# A minibinder against a Bacillaceae IrrE N-terminal-like domain-containing protein

Target sequence: MTTKTYKPTSLESWVSRFYRLNGLLIPEDLQPKEIAERIGIMYIEEPRASYSVEQDNFKLINVNENLNDYEKREHFYHELCHILRHYGNQMMMPKAFRELQEWDARHFTLYASIPFHMLHNYKFKDEKISENLAIDFNVPHHIAKERVSRILRNAIIKKNKTVI

Starting binder, 88 residues: MPNRQLRIHIHDADGTSPYEQKLIRLYALKHMVKVAKKKAEKKIDDDDDDDDDDEEIIEELEEQEAKLSEAIAELRPIVRRARRRRRR

This is the structural model for those sequences.
């Protein structure tokens, strides 16, 4: 199966448009420091839990320096979502609203880690597709596995609707 | 209210102790103060019309940075001890 029959979700398309508008076109462009610099975010690594902070034009992401490189990527994309798409103080917002933001950040992380516009040369029937994506995009295997699973599920659903 | 509201998000906050969350917020605020001070210092260097209000702002930011540094130094050993107990 190729990506030609897959239609990206609205959030997937948003992520790909964001990357393209900022000149992020190939997997090698997806270095956290490079992404941050292009969009005016201060990127640091300190020995504490990952976090993001924003006030006015000040934007910062800290990624826990004790993580391995693949885990650092996952944390970076997660915090990036909060800067790009979310508003409000985590301590003051209702729990249901916070949970919705975290749901959005989890989905953003999948799409930002392995963006749709970079997938056209991959064979999703390959037994090692998840391992190859994890290596090429420098993300944890569980991120690649979930990304693949969702792409395959959505392709099956659309095929069934066309037959009916 | 202006769109200046501070937003701090902590990754996996449920797995992070209240002391560690407080320490993280102090570090975040300190980074903000340091950047604000650097911008204020640059404005004075770039502008020949320097006045007392600009110097007063820098002094306030230096005081805030010092208070944040002191609070961080006090809290760090408490967080370090709490981490060791959780790992047991």
């Amino acid at each position: 199966m190729t990506t030609k029959t897959y239609k990206p979700t609205s959030l997937e398309s948003w992520v790909s448009r964001f990357y393209r508008l900022n000149g992020l076109l190939i997997p090698e462009d997806l270095q956290p420091k490079e992404i941050a610099e292009r969009i005016g975010i201060m990127y640091i690594e300190e020995p504490r839990a990952s976090y993001s902070v924003e006030q006015d034009n000040f934007k910062l992401i800290n990624v826990n320096e004790n993580l391995n490189d693949y885990e650092k990527r996952e944390h970076f994309y997660h915090e990036l979502c909060h800067i790009l798409r979310h508003y409000g103080n985590q301590m003051m917002m209702p729990k249901a609203f916070r949970e919705l933001q975290e749901w959005d950040a989890r989905h953003f992380t999948l799409y930002a880690s392995i963006p749709f516009h970079m997938l056209h040369n991959y064979k999703f029937k390959d037994e090692k597709i998840s391992e190859n994506l994890a290596i090429d995009f420098n993300v944890p295997h569980h991120i690649a596995k979930e990304r693949v699973s969702r792409i395959l599920r959505n392709a099956i659903i659309k095929k069934n609707k066309t037959v009916i | 209210m202006p769109n200046r509201q501070l937003r701090i998000h902590i990754h996996d906050a449920d797995g992070t102790s209240p002391y560690e969350q407080k320490l993280i917020r102090l570090y975040a605020l300190k980074h903000m103060v340091k950047v604000a001070k650097k911008k204020a210092e640059k404005k004075i260097d770039d502008d020949d019309d320097d006045d007392d209000d600009d110097e007063e702002i820098i002094e306030e930011l230096e005081e805030q940075e010092a208070k944040l540094s002191e609070a961080i130094a006090e809290l760090r050993p408490i967080v370090r001890r709490a981490r060791r107990r959780r790992r047991r």

The site combined an exposed target strand around S52 to E54, nearby loops, and helical residues including H75, H78, E79 and H82. The binder paired a short strand with the target's and laid its first helix across target R48, Y51, V53 and F58. All structures and effects on binding described here were computed, not measured. Each mutant was made from the baseline, the best design up to that point, and compared with it.

## The N-terminal loop and strand

With R to M at binder position 7, predicted recognition of the target was about equal to the baseline's. This strand residue lost its salt bridge to target E54 and its packing on H82, but kept the backbone pairing with E54 and contact with Y87 and G88. The charge therefore seemed dispensable. The baseline stayed as it was.

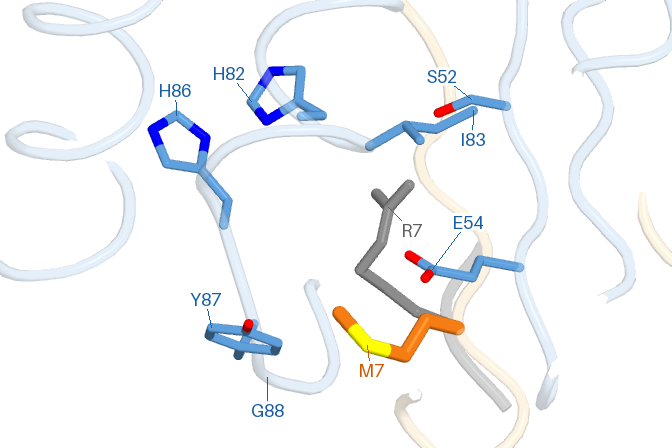
R to M at position 7 near target E54, H82 and Y87, with the old side chain gray, the new one orange and target residues blue. The close-ups each come from a single predicted structure, whose polar contacts are dashed; some don't hold up in repeat predictions, and the text doesn't count them.

For R to F at position 4 with L to K at position 6, both in the loop, predicted binding deteriorated. F4 traded a backbone hydrogen bond to target Q55 for packing on Y87, K6 still lay against Q55, and binder R7 lost contact with target H82. This mutant alone could not separate the two substitutions.

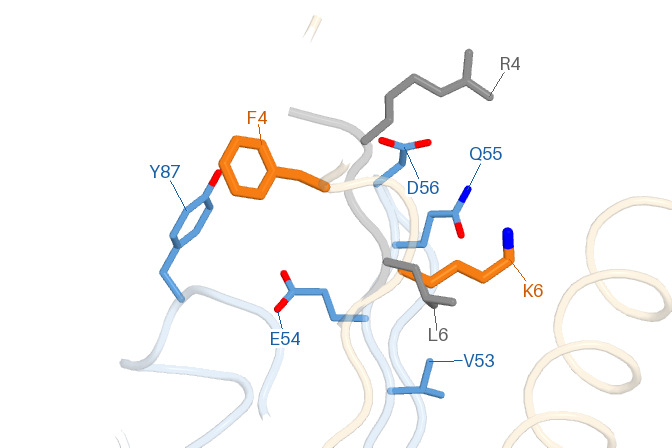
R to F at position 4 and L to K at position 6, near target Q55, D56 and Y87.

The mutant with N to E at position 3 and R to A at position 83 was indistinguishable from the baseline in predicted binding. Loop residue N3 had only grazed target D56 and Y87, as had R83, in the second helix, with target P47 and R48. Neither replacement made steady contact, and binder R7 again left target H82, apparently at little cost.

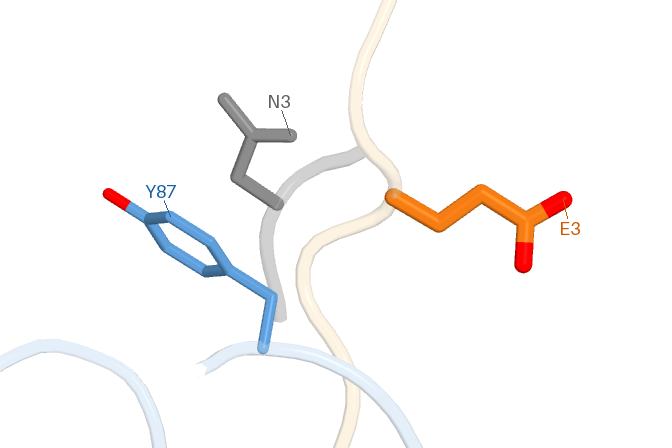
N to E at position 3, near target Y87.

Once L to S at position 6 and R to L at position 83 were introduced, the design became a far weaker predicted binder. No reliable bound arrangement emerged. Serine may have been too small to replace leucine against target Q55, but a contribution from L83 could not be excluded.

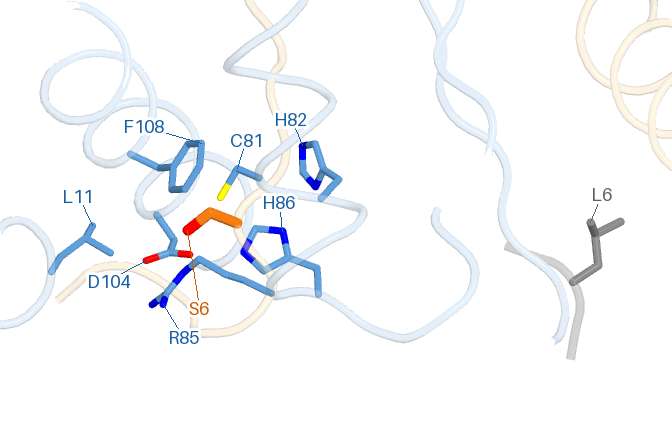
L to S at position 6, overlaid on the earlier design's pose, with target residues including H82, R85 and H86.

I to L at position 10 lowered predicted binding. The backbone hydrogen bond from this strand residue to target Q90 survived, so the contacts did not explain the loss. Isoleucine's beta branching generally suits strands, which may have mattered.

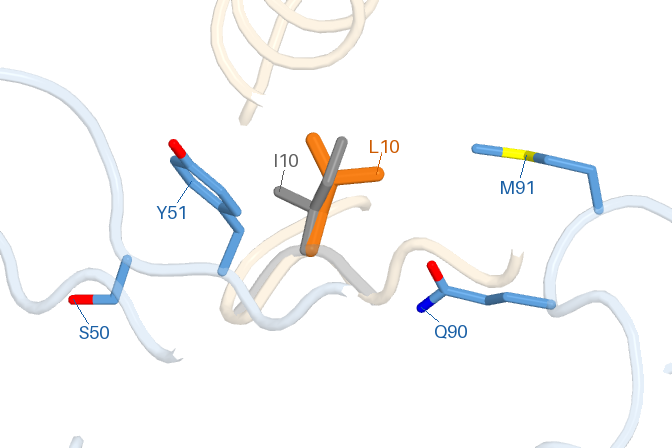
I to L at position 10, near target Y51, Q90 and M91.

## The first helix and the loops flanking the strand

E to D at position 20 with I to P at position 24 produced much looser predicted binding, with no dependable pose. In the first helix, E20 had only brushed target A49, whereas I24 had rested on R48, A49 and Y51. Proline disrupts helical hydrogen bonding and was the likelier cause, though it was not tested alone.

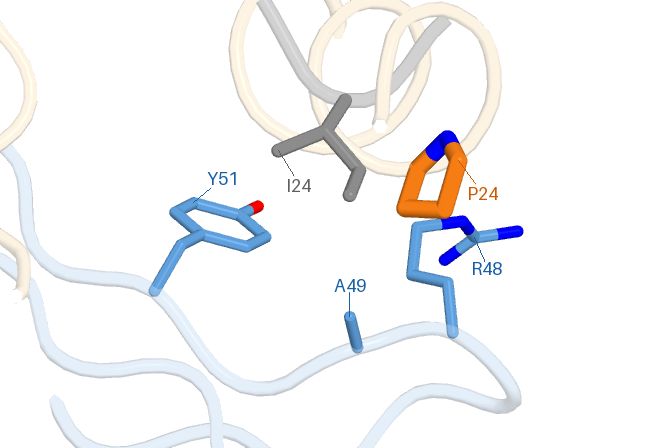
I to P at position 24, overlaid on the earlier design's pose, beside target R48, A49 and Y51.

With N to Q at position 3 and A to Y at position 28, predicted recognition was far poorer, and the binder could not be placed with confidence. Helix residue A28 had sat against target Y51 and V53, probably leaving no room for a ring. The marginal N3 seemed less likely to be responsible, but the two changes were not separated.

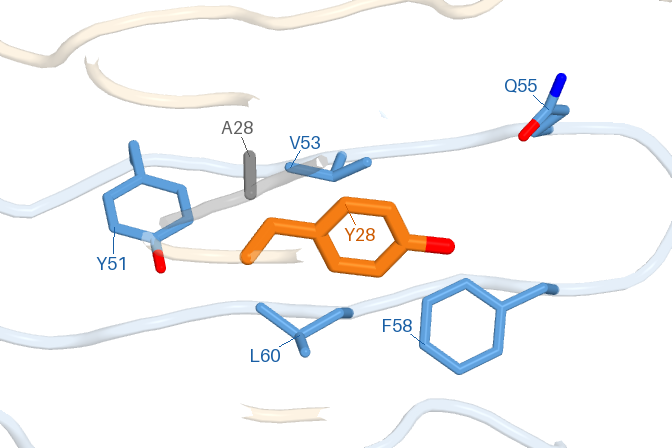
A to Y at position 28, near target Y51, V53 and F58.

For R to F at position 4 alone, predicted binding held steady. The backbone hydrogen bond to target Q55 gave way to packing on D56. This suggested that the earlier loss with F4 and K6 came from the lysine or from the combination.

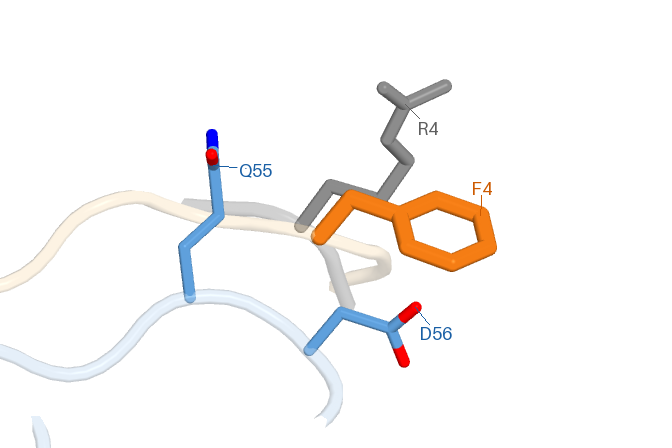
R to F at position 4, beside target Q55 and D56.

The mutant with H to Q at position 11 essentially matched the baseline in predicted binding. Just past the strand, glutamine kept the backbone pairing with target S50, the packing on S50, H75 and H78, and the hydrogen bond to E79. A polar side chain of similar reach appeared to be enough.

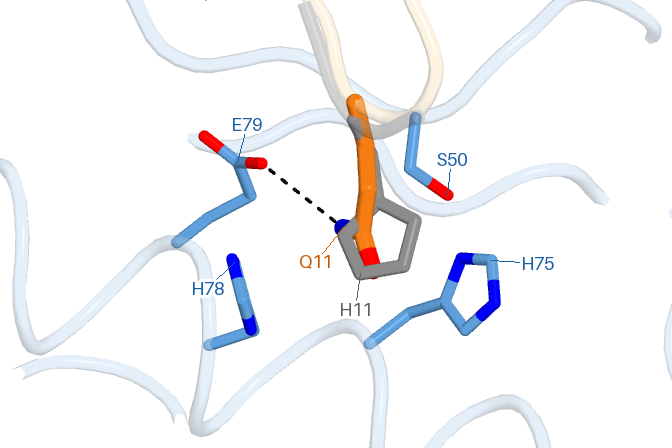
H to Q at position 11, among target S50, H75, H78 and E79.

## Around target R48 and along the strand pairing

Once Y to Q at position 27 was introduced, the design became a weaker predicted binder. Tyrosine had reached from the first helix to pack on target R48 and hydrogen-bond to it. Glutamine kept only the packing, suggesting that the hydrogen bond, the flat ring or both were useful.

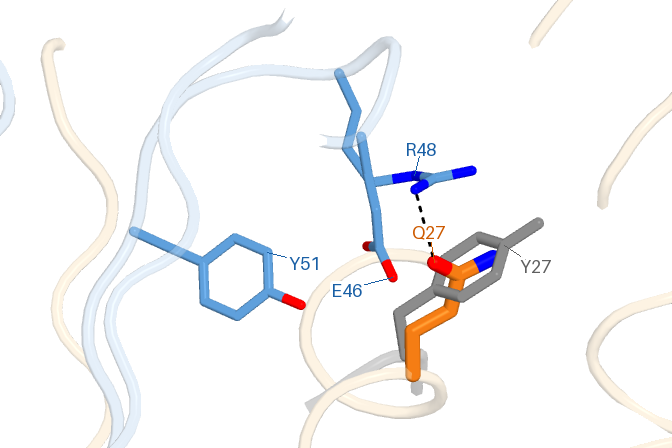
Y to Q at position 27, near target E46, R48 and Y51.

I to Y at position 8 sharply lowered predicted binding. Both side chains packed on target V53. Binder R7 lost contact with target H82, but that had been tolerated before. The contacts left the size of the drop unexplained, although a bulky ring might have strained the strand pairing.

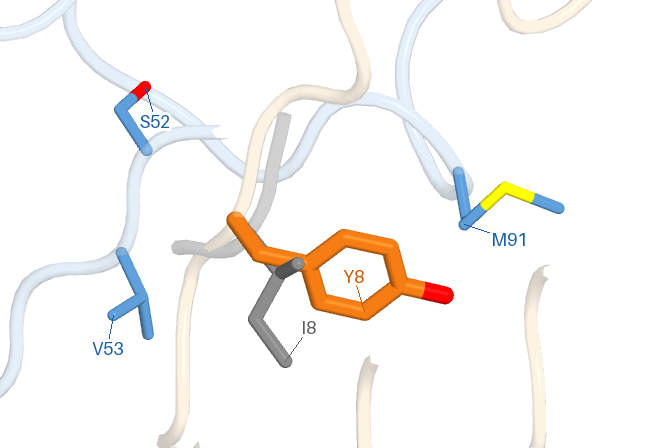
I to Y at position 8, near target S52, V53 and M91.

Y to K at position 27 produced looser predicted binding. Lysine gained a salt bridge to target E46 but gave up the hydrogen bond and packing with R48. It also put a positive charge near that arginine, as did binder R76 in this mutant. Repulsion may have added to the cost of the lost contacts.

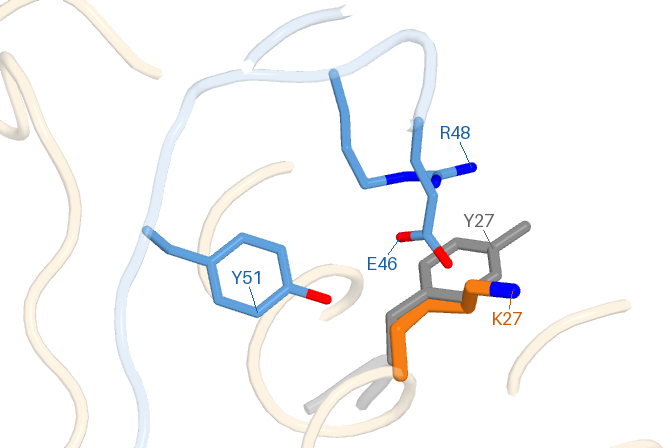
Y to K at position 27, near target E46 and R48.

With R to E at position 4 and R to M at position 7, predicted recognition was about level with the baseline's. E4 kept the backbone hydrogen bond to target Q55, though its charge lay near the acidic D56. M7 again kept the pairing with target E54 without the salt bridge. Neither arginine seemed essential, and the starting design remained the baseline.

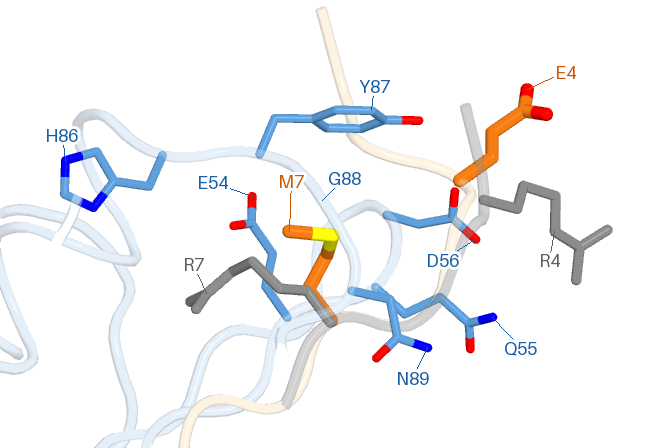
R to E at position 4 and R to M at position 7, near target E54, Q55, D56 and Y87.

## The helix face from target R48 to F58

For Y to H at position 27 with M to T at position 32, predicted binding improved. Histidine, unlike glutamine or lysine, preserved both the hydrogen bond and the packing with target R48. The shorter threonine left target V53 but stayed on Q55 and F58. Between them, binder H31 gained a hydrogen bond to target Y51 and packing on F58. Smaller neighbors may have let the helix settle better, but neither substitution could be credited alone. Both were carried into the new baseline.

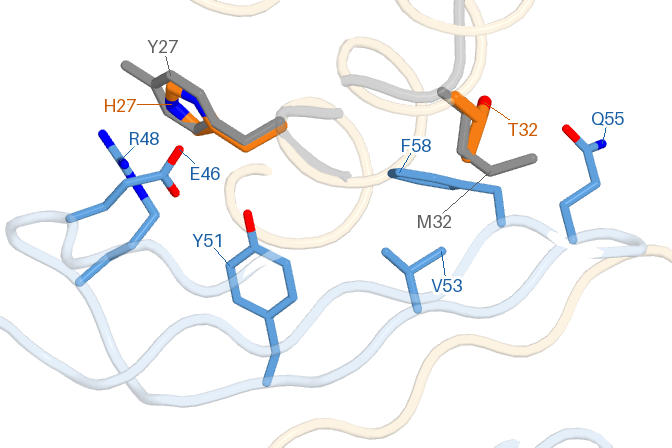
Y to H at position 27 and M to T at position 32, near target R48, Y51, Q55 and F58.

The mutant with V to A at position 35 was superior to that baseline in predicted binding, and the substitution was kept. Both residues packed on target F58, so the contacts gave no clear reason. Alanine's preference for helices, or an easier fit against the ring, may have helped.

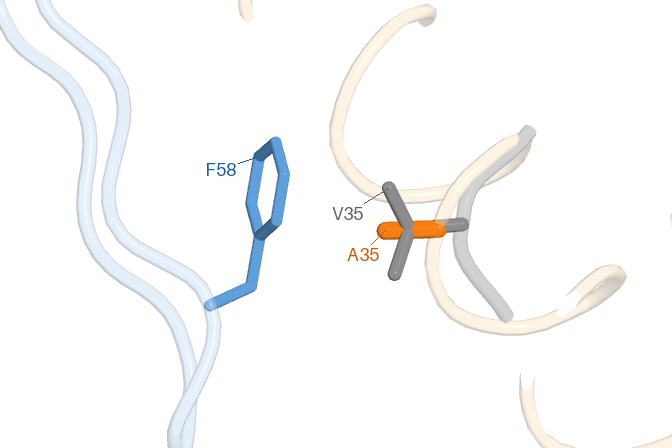
V to A at position 35, against target F58.

## What the target wants from a binder

The best design overall carried H27, T32 and A35 and was predicted to bind better than the start, with a confidently modelled interface.

Final sequence: MPNRQLRIHIHDADGTSPYEQKLIRLHALKHTVKAAKKKAEKKIDDDDDDDDDDEEIIEELEEQEAKLSEAIAELRPIVRRARRRRRR

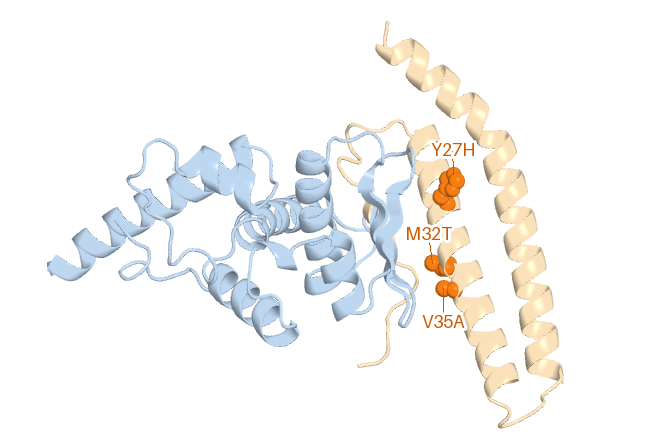
The final complex, with the target pale blue, the binder pale orange and side chains that differ from the start as orange spheres.

The predictions favored backbone pairing of binder positions 7, 9 and 11 with target E54, S52 and S50, with isoleucine retained at 8 and 10. Binder H9, never varied, hydrogen-bonded to target E79, H82 and E102, while histidine or glutamine served at 11. Positions 3, 4 and 7 tolerated the changes tried, whereas leucine seemed safest at 6.

On the helix, they favored I24 against target A49 and Y51, a hydrogen-bonding ring at 27 beside target R48, and compact side chains at 28, 32 and 35. These flanked binder H31, also unvaried, which contacted target I44, E46, F58 and L60. The predictions argued against tyrosine at 8, leucine at 10, and glutamine or lysine at 27. On the less certain evidence of paired substitutions, they also disfavored lysine or serine at 6, proline at 24 and bulk at 28.